# Antibody Fv edits against a Rhizobium leguminosarum phage tail assembly protein

Target, the phage tail assembly protein: MITYQLSKPVEHGGHTYQNLSFRAPETGDLIAAEQFKGQISQTVAMLAMMSDVPLPAFKRVPLRELYQIMELTKDFLGNALATTGD

Starting Fv, with heavy (HC) and light (LC) chains each numbered sequentially: VH: QVQLVQSGAEVKKPGASVKVSCKASGYDFKYAFIHWVRQAPGQGLEWMGTINILLDLTNYAQKFQGRVSMTRDTSTSTVYMELSSLRYEDTAVYYCARSGPYEDDDGTVNANDALDYWGQGTLVTVSS VL: QSVLTQPASVSGSPGQSITISCTGTSSDVEDMDTVSWYQQHPGKAPKLMIYEVSERPSGVSSRFSGSKSGNTASLTISGLQAEDEADYYCFSWAKGNRAVFGGGTKLTVL

The predicted pose of the binder on its target:
Amino acid sequence: MITYQLSKPVEHGGHTYQNLSFRAPETGDLIAAEQFKGQISQTVAMLAMMSDVPLPAFKRVPLRELYQIMELTKDFLGNALATTGD
Amino acid sequence: QVQLVQSGAEVKKPGASVKVSCKASGYDFKYAFIHWVRQAPGQGLEWMGTINILLDLTNYAQKFQGRVSMTRDTSTSTVYMELSSLRYEDTAVYYCARSGPYEDDDGTVNANDALDYWGQGTLVTVSS
Amino acid sequence: QSVLTQPASVSGSPGQSITISCTGTSSDVEDMDTVSWYQQHPGKAPKLMIYEVSERPSGVSSRFSGSKSGNTASLTISGLQAEDEADYYCFSWAKGNRAVFGGGTKLTVL
Repeated sequence: MITYQLSKPVEHGGHTYQNLSFRAPETGDLIAAEQFKGQISQTVAMLAMMSDVPLPAFKRVPLRELYQIMELTKDFLGNALATTGD
Repeated sequence: QVQLVQSGAEVKKPGASVKVSCKASGYDFKYAFIHWVRQAPGQGLEWMGTINILLDLTNYAQKFQGRVSMTRDTSTSTVYMELSSLRYEDTAVYYCARSGPYEDDDGTVNANDALDYWGQGTLVTVSS
Repeated sequence: QSVLTQPASVSGSPGQSITISCTGTSSDVEDMDTVSWYQQHPGKAPKLMIYEVSERPSGVSSRFSGSKSGNTASLTISGLQAEDEADYYCFSWAKGNRAVFGGGTKLTVL
């Protein structure tokens, strides 16, 4: 479990998101991510699923904080996205 | 101000290898992707593969699997593409191009996978 | 066997509108949701004109627009100008995180 606190809350669908918790990705997350065509789209979708944040809400995270989240979660993402062993 | 600057033209013999560099500036290099796209004389664009810089993960087009290697050096913001066992049909201009998340006008993340900035191209000629 | 099919050439006169098609011929690209379009003048690197089917990057003229219907994406150029004469490529992501360009379309402005 990796945690990240957003500098400002994100509001979506009557919910507020500020303290994000990223679990390790599971096989179901990888399968769901395949509906997204393209590596960046899959990465953002994976992070949204790992944190249980709706994708539209997750896209409201500022770019600089997305970079910080990617850095913090890179071992989770690397393990998940290296499924072919390449 | 995003800029991708590639190494100069190369002339190689069949069977040799070539290594093309692509130096990036004007953005957070580590959090984007670099693609390699080639174009033979008078022909269309051909996607060769992608390197995820942060994760050091590569994804190659099937045609080039086993002959292409993409690597990066984050300390110099540079990506390398190496193509081995060169043939005459590998004569082409080789482009690097960036994709990456960027900020939309409203401050939200745009996570599209388009190739938004391109290097100037590197001519590789395979000749005996 | 091209996965994305484009006409080899199209032509139009200055001021007219023209449309370039890009059709996915494989289930690997069946929904065409990730299509982008690139303009290339001779001797130059390609330039991104449209992404995600219909979105226009900052700095690209509003004369360029994109759409799709079924498995066919379209690039439309209105108010055709001489500088629009170039090669145009569609590009799409496919299953297995692989990408493909269409064969390209030469636009001639007469």

All structures and changes in binding here are predictions, not measurements.

1. HC L54F replaces a CDR-H2 leucine that rests against the target's helical residues M70 and K74. The mutant ranks better and becomes the baseline. The phenylalanine keeps both contacts and adds target E71, while neighbouring HC L55 picks up target L81. The larger ring probably covers more of the methionine and the nonpolar stems of the charged side chains.

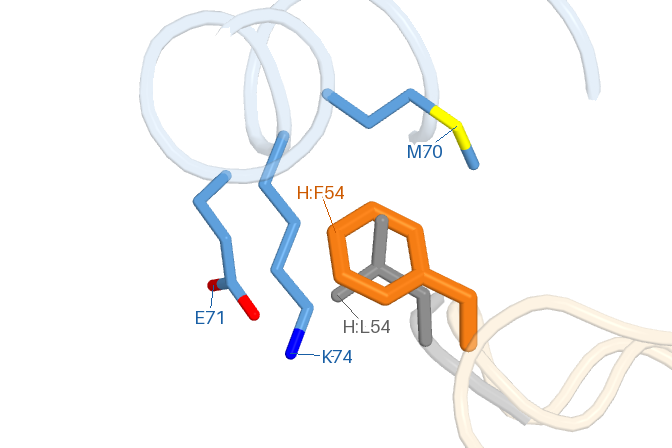
HC L54F, with the old side chain in gray, the new one in orange and target M70, E71 and K74 in blue. Dashes in these pictures mark polar contacts in a single prediction; the text counts only contacts that most of the models share.

2. HC E103Q removes the charge from a CDR-H3 glutamate that only grazes target P62 and L63. Computed binding goes down, and the baseline stands. The glutamine sits more fully against both residues, so the contacts do not explain the loss.

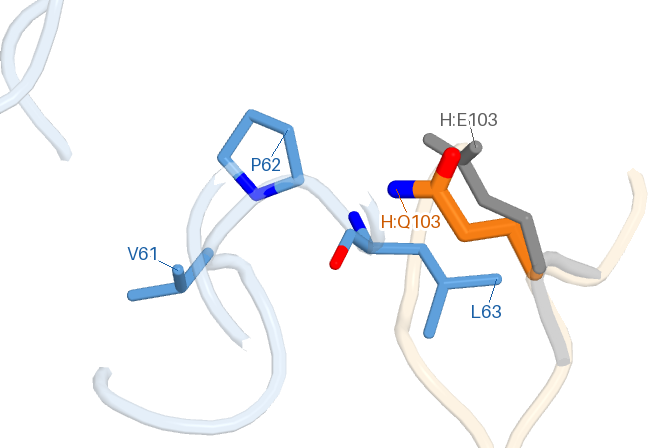
HC E103Q beside target V61, P62 and L63.

3. This mutant combines HC Y31V, HC D113L and LC W93N. The CDR-H1 tyrosine lies against target Y67, M70 and E71 and hydrogen-bonds to E71. The CDR-H3 aspartate hydrogen-bonds to the target backbone at Q39, I40 and S41 and to the S41 side chain, while the CDR-L3 tryptophan covers target K37 and G38. The predicted loss is large, and the edits are dropped. The model finds no reliable placement for the Fv. Lost hydrogen bonds and aromatic surface are plausible causes, but their shares cannot be separated.

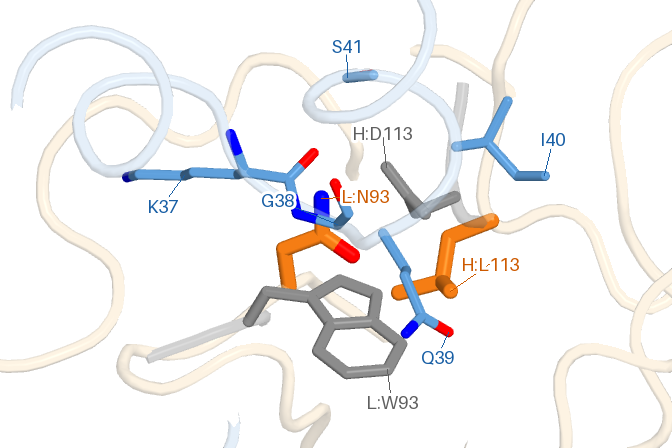
HC D113L and LC W93N along target K37 through S41.

4. The edits are HC P101F and HC T108I in CDR-H3, with LC T34G in CDR-L1. The proline touches target I40, L63 and L66, HC T108 touches target R60, and LC T34 touches target K37. By the model, this mutant is more likely to bind, and all three edits enter the baseline. HC F101 extends to target V44, Y67 and M70, HC I108 adds target K59, and LC G34 makes no lasting contact. Elsewhere, HC N59 gains a hydrogen bond to target Q39, HC V109 stops packing against target K59, and HC A111 trades target V44 and a bond to S41 for I40. Better filling of a hydrophobic patch by the ring is a reasonable explanation, though no mutant isolates it.

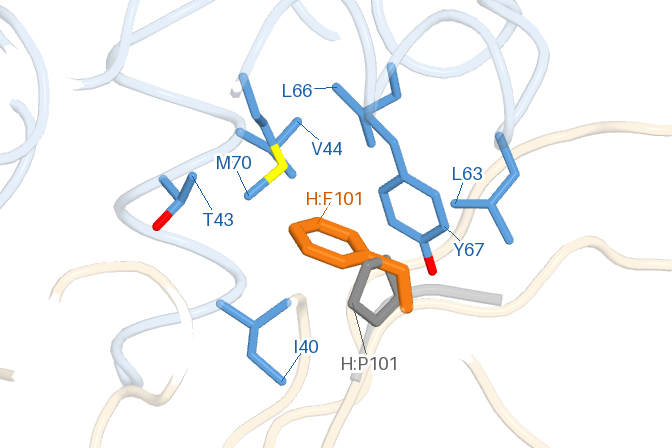
HC P101F among target I40, V44, L63, L66, Y67 and M70.

5. HC Y31I comes with HC N52T in CDR-H2 and HC G100S in CDR-H3. The tyrosine holds target Y67, M70 and E71, whereas the asparagine just brushes target Q39 and the glycine target I40. The combination ranks far worse and is discarded. The complex is too uncertain to read new contacts from. Isoleucine lacks the tyrosine's ring and hydroxyl, which may matter most, but the other edits could contribute.

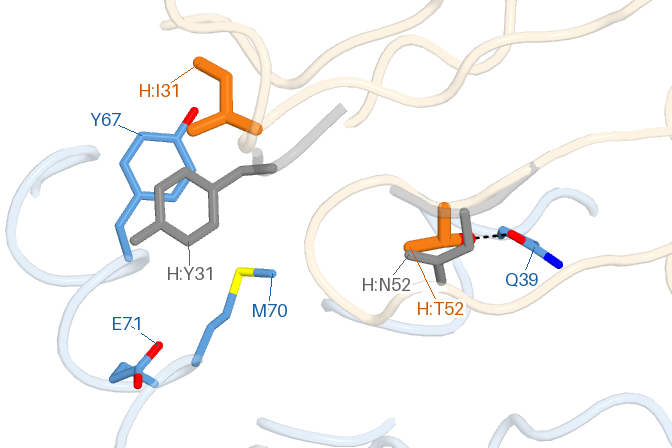
HC Y31I and HC N52T with target Q39, Y67, M70 and E71.

6. HC Y31S, HC D113E and LC D31R change the tyrosine bonded to target E71, the aspartate bonded to target Q39 through S41, and a CDR-L1 aspartate that forms a salt bridge with target K37. Computed binding falls sharply, so the baseline stays. No dependable structure emerges. Serine may be too short and glutamate too long to preserve the hydrogen bonds, and arginine would put a positive charge beside the target lysine.

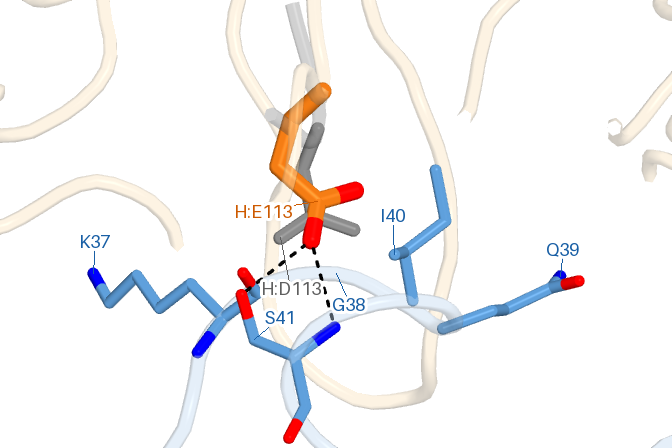
HC D113E next to target K37 through S41.

7. HC L55I, HC N112H and LC N97V are made together. The CDR-H2 leucine lies on target L77, G78 and L81, and the CDR-H3 asparagine skims target I40. The CDR-L3 asparagine touches target Q39 and hydrogen-bonds to Q42. The mutant is far less likely to bind, by the model, and is not kept. HC I55 trades target L77 for K74, HC H112 remains marginal, and LC V97 touches target Q39 and G85. HC F54 gains a backbone hydrogen bond to target K74, but the bond to target Q42 disappears, as does that from HC N59 to target Q39. These polar losses or the altered helix packing may account for the drop.

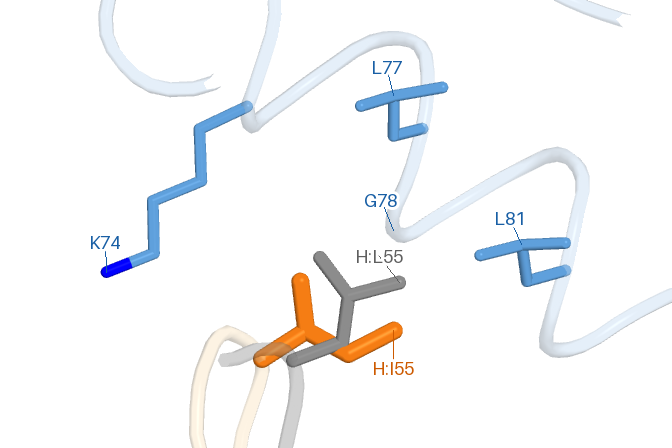
HC L55I against target K74, L77, G78 and L81.

8. HC E103Q returns, now with HC A32G in CDR-H1 and LC P57A in CDR-L2. In this baseline the glutamate touches target L63 and hydrogen-bonds to its backbone, while the other two positions have no stable target contact. The result is a predicted gain, and all three edits are carried forward. HC Q103 bonds to the target backbone at V61 and L63 and rests against P62 and L63. HC D106 gains a backbone hydrogen bond to target R60, and HC V109 gains packing against target K59 and L66. Glutamine can donate a hydrogen bond where glutamate cannot, yet it ranks worse alone in mutant 2. Any benefit may therefore depend on the edits from mutant 4 or on indirect effects of its two companions, which still make no stable contact.

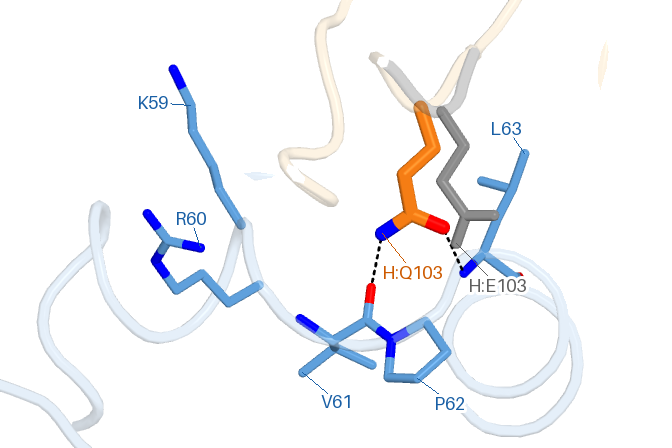
HC E103Q alongside target K59 through L63.

9. HC L57Y replaces a CDR-H2 leucine that touches target L81 and A82. Computed binding is about unchanged, and the baseline keeps leucine. The tyrosine stays on target A82 and hydrogen-bonds to its backbone but leaves L81, so the new bond and lost packing may cancel.

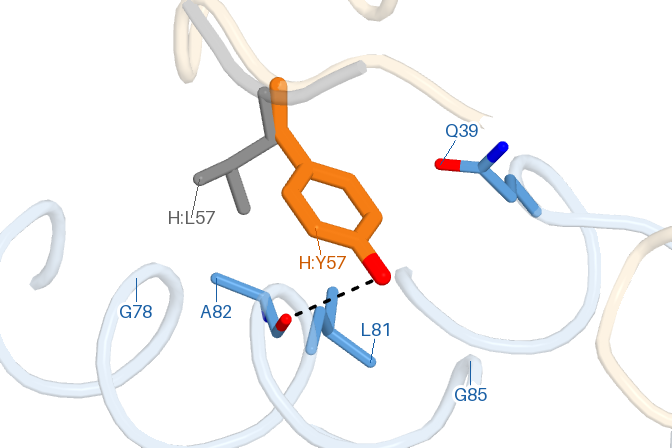
HC L57Y near target G78, L81, A82 and G85.

10. The edits are HC D28S and HC F33H in CDR-H1, plus HC L55G. On the target, the aspartate meets Y67, the phenylalanine Q39 and I40, and the leucine L77, G78 and L81. A large predicted loss follows, and none is retained. The model cannot settle on a bound arrangement. A more polar ring and a deleted leucine side chain probably weaken packing at separate patches, although no single edit can be blamed.

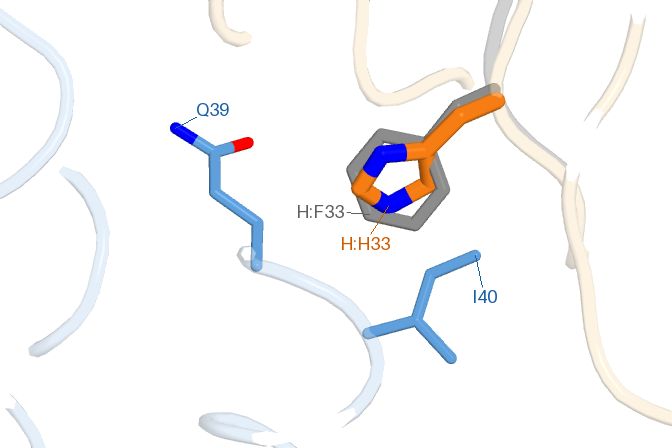
HC F33H with target Q39 and I40.

11. HC Y31G alone removes the side chain that lies against target Y67, M70 and E71 and hydrogen-bonds to E71. The mutant ranks far worse, and the tyrosine stays. There is no trustworthy complex to inspect, but this time the loss belongs to one position. Glycine may loosen the loop, though a need for the ring and hydroxyl would also fit the mutants carrying valine, isoleucine or serine here.

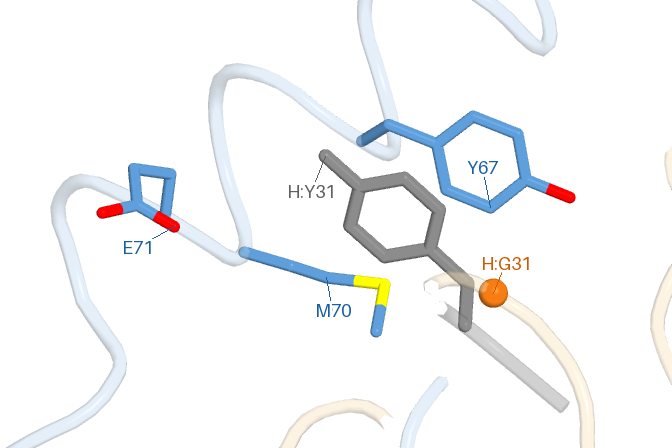
HC Y31G facing target Y67, M70 and E71.

12. HC T58G trims a CDR-H2 threonine that has only glancing contact with target G85. Computed binding goes down, leaving the baseline as it is. The glycine has no stable target contact, and adjacent HC L57 loses target L81. The threonine may help hold its neighbour in place.

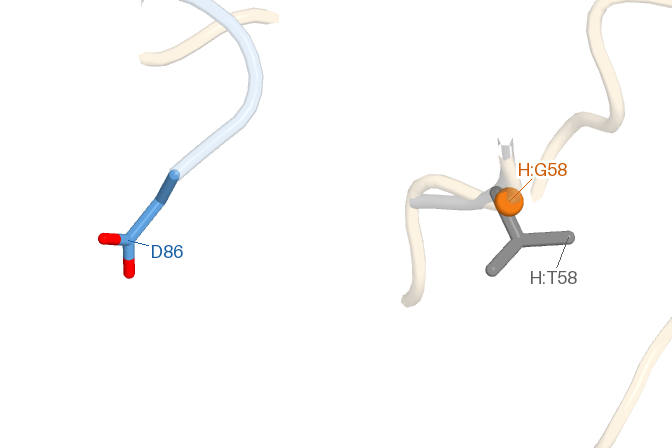
HC T58G and target D86.

13. This mutant carries HC L55R, HC A111S and HC D113K. The leucine covers target L77, G78 and L81, the CDR-H3 alanine touches target I40 and S41, and the aspartate bonds to target Q39 through S41. By the model, binding becomes far less likely, and the edits are set aside. The new contacts cannot be assigned reliably. Arginine probably suits the nonpolar patch poorly, and a lysine side chain cannot accept hydrogen bonds from backbone amides as aspartate does.

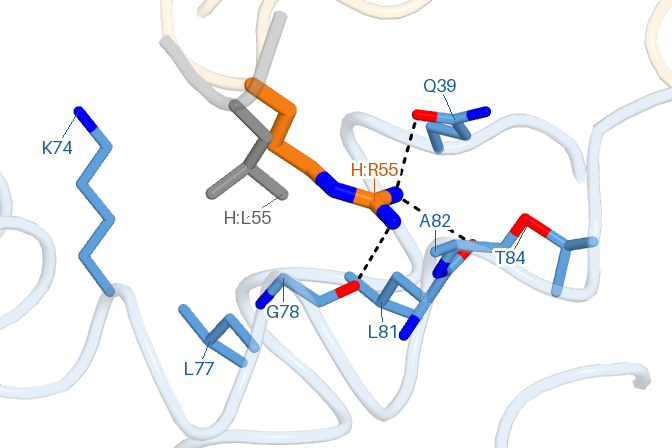
HC L55R among target K74, L77, G78, L81 and A82.

14. HC T50G removes a CDR-H2 side chain that only just reaches target Q39. Computed binding goes up, and the edit joins the baseline. The glycine makes no lasting target contact, but HC N52 now hydrogen-bonds to target Q39 and HC D113 reaches target K37, while HC V109 loses target L66. The freed space may let the asparagine and the target glutamine align.

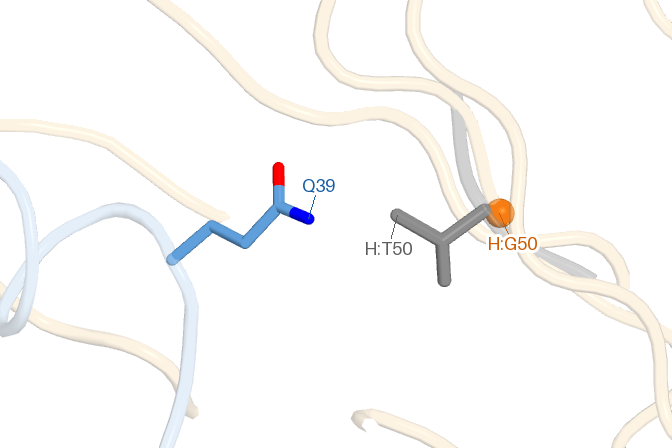
HC T50G beside target Q39.

15. HC F54I is combined with HC G107H in CDR-H3 and LC G34M. The phenylalanine covers target M70, E71 and K74, while HC G107 lightly touches target K59 and R60, and LC G34 target K37. The predicted loss is large, and the baseline holds. The Fv shifts on the target. HC I54 keeps the ring's partners and adds target Y67, HC H107 skims target K59 through L63, and LC M34 finds no stable partner. HC L55 gains target M70 and K74, and HC G100 forms a backbone hydrogen bond to target Y67. However, HC D28 loses its hydrogen bond and packing with target Y67, and HC Y31 loses target M70. Disturbing CDR-H1 may outweigh the added contacts.

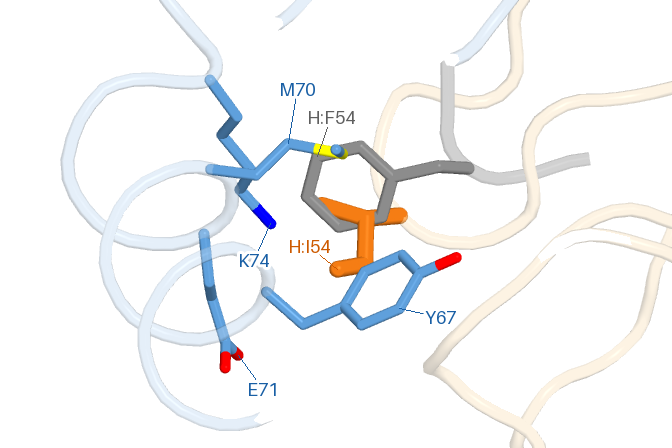
HC F54I with target Y67, M70, E71 and K74.

The best design overall is mutant 14, which ranks far better than the start and has a confidently predicted interface. It carries HC A32G, T50G, L54F, P101F, E103Q and T108I, with LC T34G and P57A.

Final sequence: VH: QVQLVQSGAEVKKPGASVKVSCKASGYDFKYGFIHWVRQAPGQGLEWMGGINIFLDLTNYAQKFQGRVSMTRDTSTSTVYMELSSLRYEDTAVYYCARSGFYQDDDGIVNANDALDYWGQGTLVTVSS VL: QSVLTQPASVSGSPGQSITISCTGTSSDVEDMDGVSWYQQHPGKAPKLMIYEVSERASGVSSRFSGSKSGNTASLTISGLQAEDEADYYCFSWAKGNRAVFGGGTKLTVL

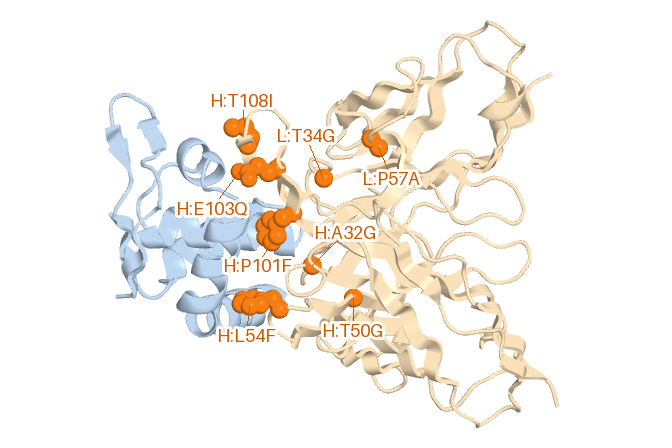
The final complex, with the target in pale blue, the binder in pale orange and side chains that differ from the start as orange spheres.

The predictions favor aromatic and nonpolar side chains across the target's helices. Single edits support tyrosine at HC 31, against target Y67, M70 and E71, and phenylalanine at HC 54, against target M70, E71 and K74. Combined edits suggest phenylalanine at HC 101 for the patch around target I40, L63 and L66, and leucine at HC 55 for target L77 and L81. HC F33 and LC W93 add aromatic cover over target K37 through I40, while HC 57 accepts leucine or tyrosine.

Around this core, the favored design uses well-placed polar groups. HC D113 meets the target backbone at Q39 through S41, HC N52 and HC N59 bond to target Q39, and LC N97 bonds to target Q42. HC D28, HC K30 and LC D31 pair with the opposite charges of target R64, E71 and K37, respectively.

The predictions argue against shrinking HC Y31 and, on the weaker evidence of combined edits, against replacing HC D113 or HC L55. They favor glycine at HC 50, where it seems to make room for a hydrogen bond, but not at HC 58, where threonine appears to support a neighbour's packing.